Design review: a nanobody against a thioredoxin-like protein from Myida

The binder, a 112-residue nanobody, covered a largely nonpolar surface on a thioredoxin-like fold domain-containing protein from Myida. The patch comprised a tryptophan-cysteine-proline-proline stretch, a neighbouring phenylalanine and isoleucine, and an aspartate at the margin. All structures and binding effects here were computed rather than measured, and may be mistaken.

Target sequence: MSQKDSNILDLLKGNLVKGDKDFELTDEECIGFYFSAMWCPPCRGFTPKLVSFYNKVKCQGEKFEIIFMSGDFDEETFHEYYAEMPWAALKFDLSSIKDTISEKFNIIGIPNLVIVDKAGNLITTNGRGAVLKQFGETVSLTWT

Starting binder: EVQLVESGGGLVQAGGSLRLSCVASGITEPPLVEAWYRQPPGNERDWVATITPRITIYADSVKGRFTVSRDNAKNTLYLQMNSLEPEDTATYYCWDYDRNIWGQGTLVTVSS

The predicted pose of the binder on its target:
Amino acid sequence: MSQKDSNILDLLKGNLVKGDKDFELTDEECIGFYFSAMWCPPCRGFTPKLVSFYNKVKCQGEKFEIIFMSGDFDEETFHEYYAEMPWAALKFDLSSIKDTISEKFNIIGIPNLVIVDKAGNLITTNGRGAVLKQFGETVSLTWT
Amino acid sequence: EVQLVESGGGLVQAGGSLRLSCVASGITEPPLVEAWYRQPPGNERDWVATITPRITIYADSVKGRFTVSRDNAKNTLYLQMNSLEPEDTATYYCWDYDRNIWGQGTLVTVSS
Repeated sequence: MSQKDSNILDLLKGNLVKGDKDFELTDEECIGFYFSAMWCPPCRGFTPKLVSFYNKVKCQGEKFEIIFMSGDFDEETFHEYYAEMPWAALKFDLSSIKDTISEKFNIIGIPNLVIVDKAGNLITTNGRGAVLKQFGETVSLTWT
Repeated sequence: EVQLVESGGGLVQAGGSLRLSCVASGITEPPLVEAWYRQPPGNERDWVATITPRITIYADSVKGRFTVSRDNAKNTLYLQMNSLEPEDTATYYCWDYDRNIWGQGTLVTVSS
């Protein structure tokens, strides 16, 4: 079988943490790749809003996960910034995987939130805009 | 001792251009992250732009008009400001993020 169209989520196996523990995706219906860095002022403004959105979505029982894709230049800064996030992260030393995903979705700026389905297919490269539009008591995973 | 000195500020008419310089002395390695901030009269310091080896990002209010660049041989950070508006009037500061060191600032006044 050709691997030409392999699921991009396969790159993440064995390469994620959540908190200080190794983590694996299981039955998530959609995944967000969150490109961000501590040195980025607009990222610092967006992250708390994404935290609020994520907590509401998880409280509603939705099968959704976010993976922090760090743009920070040292591991201490990575851990300091990641400590503000309740979701999963790509391990710091995996820049080749981050670059592969960045190139696939043409990431040219941060903050950026890319949403894919459980097969790794693109739903939207404007997850940030969708999150900003959905502040309320109940949130929806309608990305379009 | 590391010091940052901005220059190139002055009085300019709306629609005009200026280039600010920030010369670093006392360093042996350029920082990975540098930024420009500005402080309008009577207001707090606002972020303008950040430059890194991988990407440069800009505040929405300056995108398309301002460009950040760096000359590593001269240890100098630049801010090219085009299509200036009166709202760009501020004292402009450079910032070495890695060392958390600020310059003293250079005043830009844009007249209408």

Numbering runs sequentially along each chain, not by an antibody scheme. Initially, binder residues V33, T50, T52, I55, I57 and Y97 surrounded target W39. Binder L32, V33, T52 and P53 met target F73, framework W47 lay against target P41 and P42, and binder R54 formed a salt bridge with target D99. All swaps were in the binder, each step building on the best design so far, called the working design.

Step 1. With I57L/Y97F in the binder, predicted affinity fell sharply. In CDR2, I57 had touched target W39, C40 and P42, while Y97 in CDR3 had rested on W39. The swaps moved a side-chain branch and removed a hydroxyl. Conservative as they were, the variant could not be placed reliably, leaving no contacts to explain the loss.

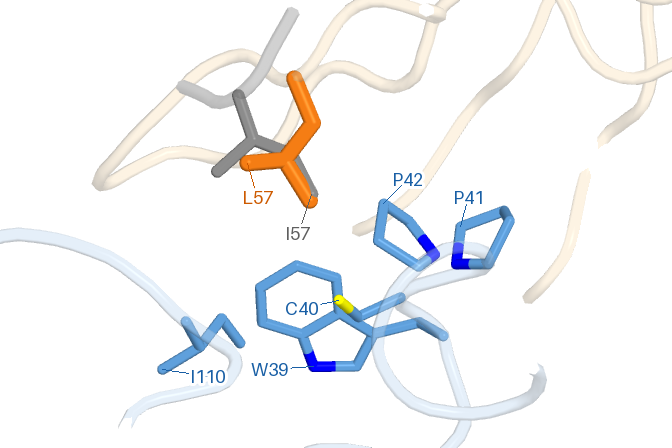
I57L near target W39, C40, P41, P42 and I110, with the old side chain gray, the new one orange and target residues blue. Dashes in these pictures mark polar contacts in a single prediction; the text counts only contacts that most of the models share.

Step 2. Swapping in P53M/Y97M left a much weaker predicted binder, with no dependable binding geometry. CDR2's P53 had leaned on target F73, and Y97 on target W39. Replacing two rings with flexible chains may have loosened the loop and sacrificed aromatic packing.

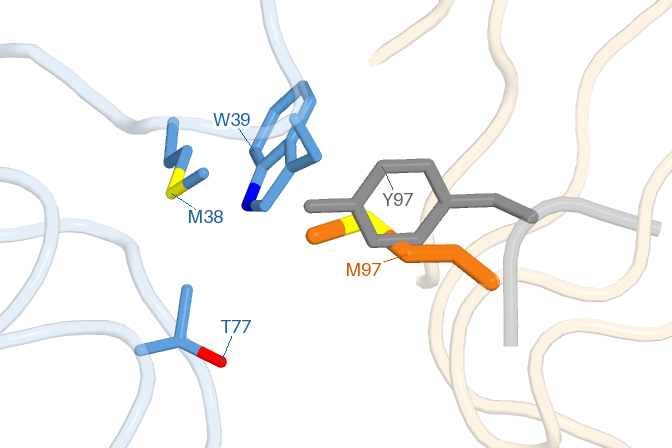
Y97M beside target M38, W39 and T77.

Step 3. I55M/Y97F appeared to boost modelled binding greatly. M55 in CDR2 kept the isoleucine's contacts with target W39 and I110. F97 stayed on W39 and also reached target T77, while binder R54 no longer sat close to the like-charged target K98. Pliable methionine and a less polar ring plausibly fitted this greasy surface better, though neither was tested alone. The variant became the working design.

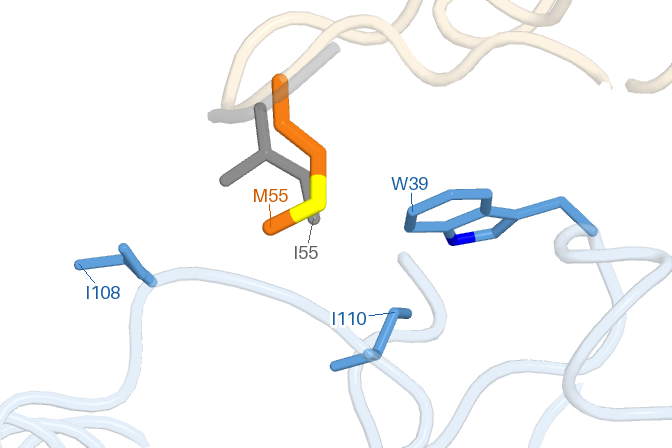
I55M among target W39, I108 and I110.

Step 4. The T52I/F97Y variant's predicted engagement faded markedly. In CDR2, I52 touched target W39 and F73 as threonine had, but Y97 gave up target T77. Binder P53 and R54 both lost contact with F73, and M55 left W39 while gaining target G109. The bulkier isoleucine may have displaced the loop.

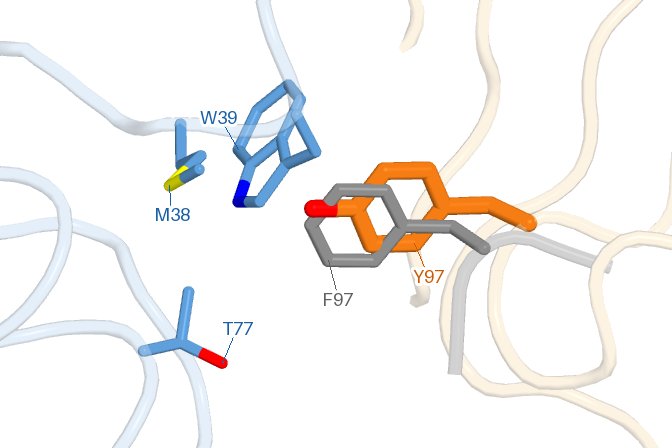
F97Y beside target M38, W39 and T77.

Step 5. The binder bearing I57L/F97Y underperformed the working design in the predictions. L57 retained the isoleucine's contacts with target W39 and C40, but Y97 again lacked target T77, and binder P53 and R54 came away from target F73. Since Y97F had also been part of step 3's gain, I57L was the likelier culprit in step 1, and it may have contributed here.

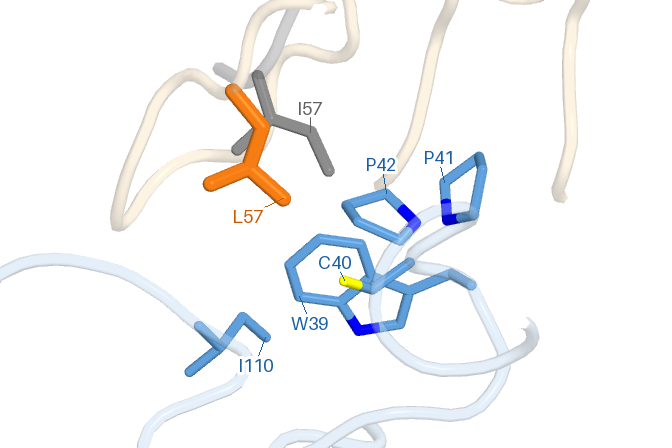
I57L against target W39, C40, P41, P42 and I110.

Step 6. For L32M/T52D, the computed verdict was much weaker binding. CDR1's L32 had touched target F73, and T52 both W39 and F73. No trustworthy complex emerged, but putting a charged aspartate between two aromatic rings would probably be costly.

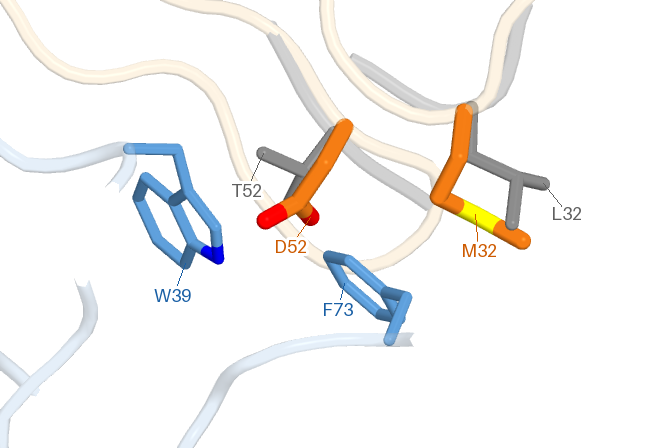
T52D and L32M near target W39 and F73, with the variant laid onto the earlier design's pose.

Step 7. When L32F/V33T went in, predicted affinity dropped steeply, and the binder's placement became uncertain. Both CDR1 residues had contacted target F73, with V33 also meeting W39. Threonine brought a hydroxyl into that nonpolar spot, and phenylalanine added bulk beside it. Either could have been responsible.

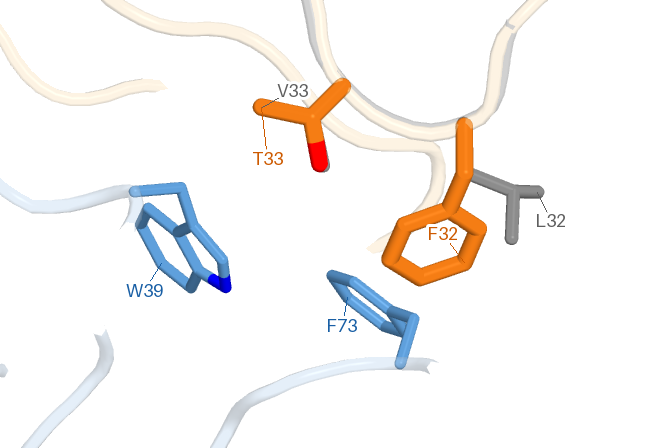
V33T and L32F near target W39 and F73, with the variant overlaid on the earlier design's pose.

Step 8. Swapping in L32E/I57L was predicted to make a far weaker binder. E32 still touched target F73, and L57 still touched W39 and C40, but binder P53 and R54 lost F73, as in step 5. Target F73 is flanked in sequence by acidic residues, which may have repelled the glutamate, although the recurring I57L clouded that reading.

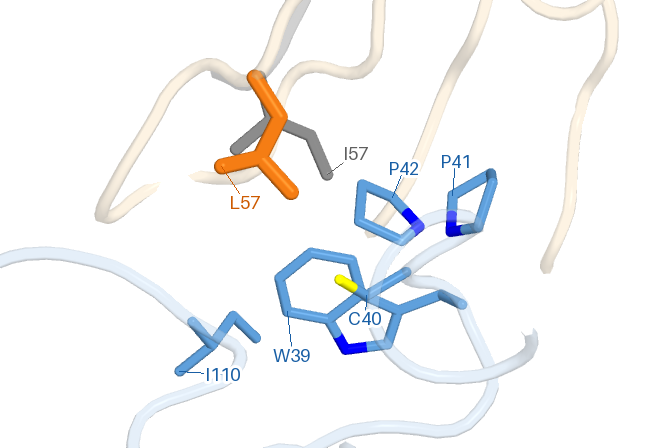
I57L alongside target W39, C40, P41, P42 and I110.

Step 9. P53W/F97I appeared to compromise modelled binding severely, and no convincing arrangement was found. P53 had sat on target F73, and F97 on W39 and T77. Tryptophan may have been too large for the CDR2 turn, while isoleucine lacked the flat face that phenylalanine offered W39.

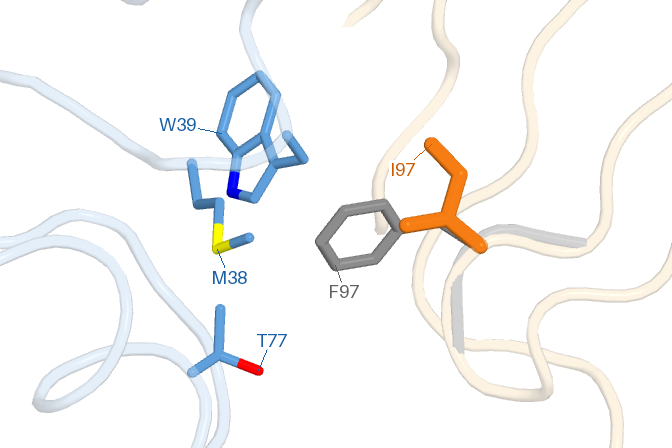
F97I near target M38, W39 and T77, with the variant superimposed on the earlier design's pose.

Step 10. The R54F/F97D variant's predicted engagement fell away badly, leaving its position unresolved. CDR2's R54 had both touched target F73 and paired with target D99, and phenylalanine could not form that salt bridge. D97 meanwhile put a charge where a ring had met target W39, so both swaps were plausible liabilities.

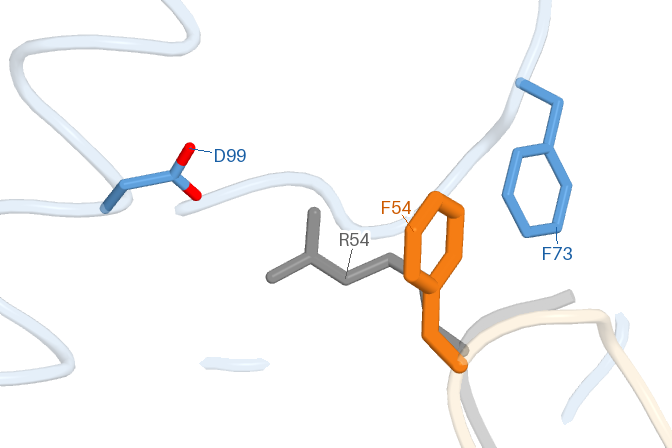
R54F near target F73 and D99.

Step 11. The binder bearing P53T/F97Y performed about like the working design in the predictions and was not adopted. T53 only grazed target F73, and Y97 kept W39 but not T77. Binder R54 lost its bridge to target D99 and approached K98, while M55 gained target G109. The contacts did not explain the even result. It suggested that tyrosine was tolerable at 97, pointing suspicion toward its partners in steps 4 and 5.

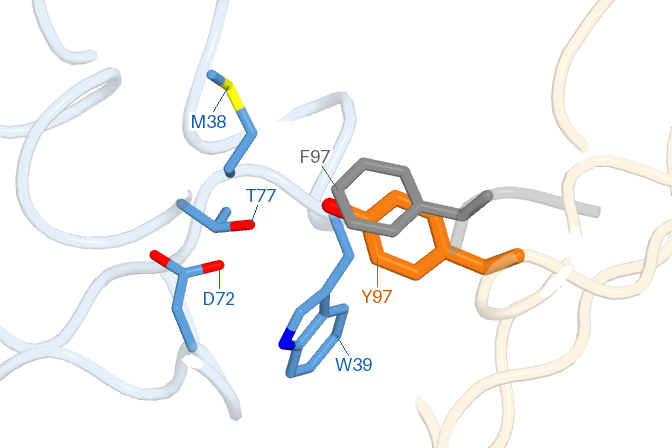
F97Y among target M38, W39, D72 and T77.

Step 12. For L32K/E34L, the computed verdict was improved binding. K32 touched target F73 as leucine had, presumably through its hydrocarbon stem. Position 34, also in CDR1, made no lasting target contact before or after. Both swaps made the binder more positive, which may have suited the acidic stretch around F73, but no new salt bridge appeared and the credit could not be divided. This became the working design.

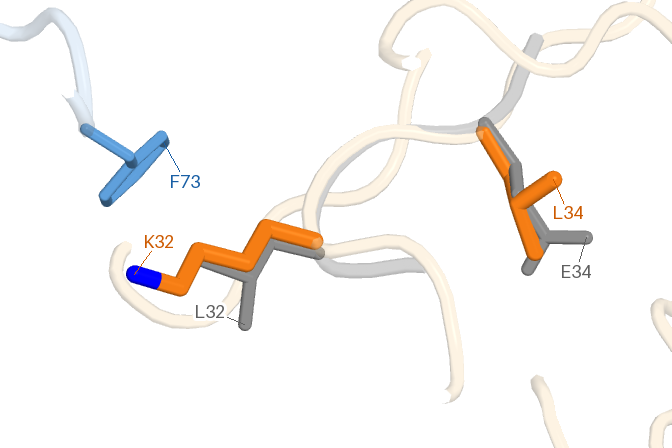
L32K and E34L, shown with target F73.

Step 13. With R54N/F97L in place, predicted affinity fell a long way, and no reliable complex formed in the model. R54 had engaged target F73 and D99, while F97 now spanned target M38, W39 and T77. Asparagine lacked arginine's reach and charge, and leucine probably covered less surface than the ring.

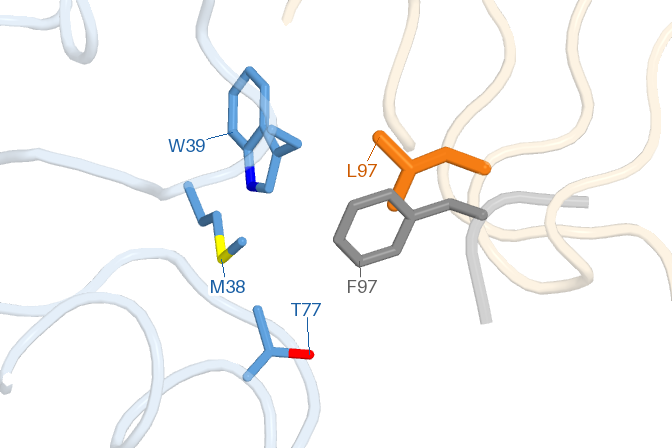
F97L beside target M38, W39 and T77.

Step 14. Swapping in T52S/P53N gave a much weaker predicted binder. S52 still met target W39 and F73, N53 still met F73, and binder T50 gained a contact with W39. These contacts did not account for the drop. Losing threonine's methyl and proline's rigidity together may have left CDR2 less well shaped.

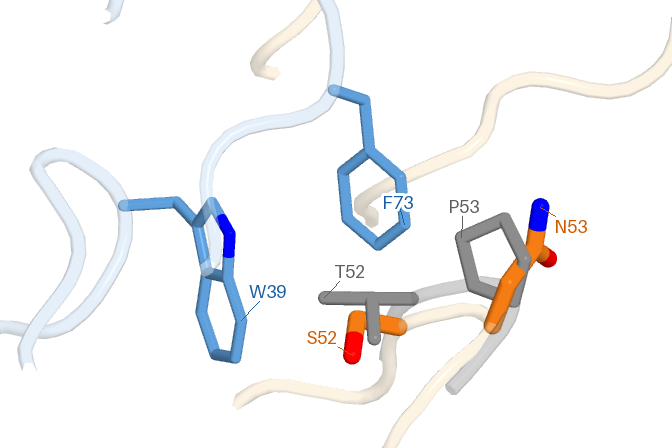
T52S and P53N against target W39 and F73.

Step 15. T52G/F97N appeared to compromise modelled binding heavily, with no credible placement on the target. Glycine removed the side chain that had contacted target W39 and F73, and asparagine replaced the ring against M38, W39 and T77 with a small polar group. Both probably eroded the nonpolar packing.

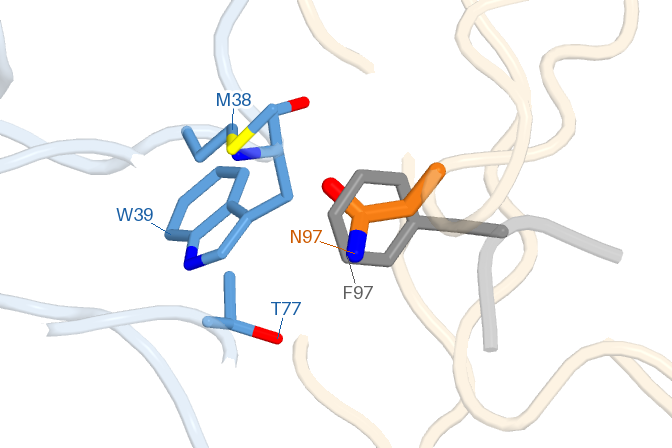
F97N beside target M38, W39 and T77.

The best design overall came from step 12 and carried L32K/E34L/I55M/Y97F. It was predicted to bind far better than the start, through a confidently modelled interface.

Final binder: EVQLVESGGGLVQAGGSLRLSCVASGITEPPKVLAWYRQPPGNERDWVATITPRMTIYADSVKGRFTVSRDNAKNTLYLQMNSLEPEDTATYYCWDFDRNIWGQGTLVTVSS

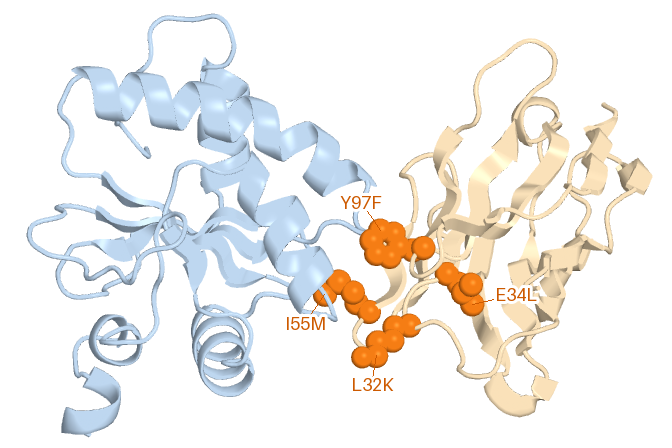
The whole final complex, with the target pale blue, the binder pale orange and side chains that differ from the start as orange spheres.

The predictions favored close, mostly nonpolar packing around target W39 and F73. Binder V33 and T52 touched both rings, and every variant altering either fared much worse. Position 97 called for an aromatic ring, with phenylalanine reaching target M38, W39 and T77 and tyrosine tolerated in one pairing. The favored CDR2 had methionine at 55 against target W39 and I110, isoleucine at 57 against W39 and C40, and proline at 53 on F73. Arginine at 54 reached target F73 and D99, though its salt bridge was dispensable in one variant. Lysine at 32 was favored together with leucine at 34. Binder W47 covered target P41 and P42 and was never varied.

The predictions argued against nonaromatic residues at 97, leucine at 57, acidic residues at 32 or 52, and wholesale changes to positions 52 through 54. Because every swap came paired with another, these preferences remain inferences from combinations.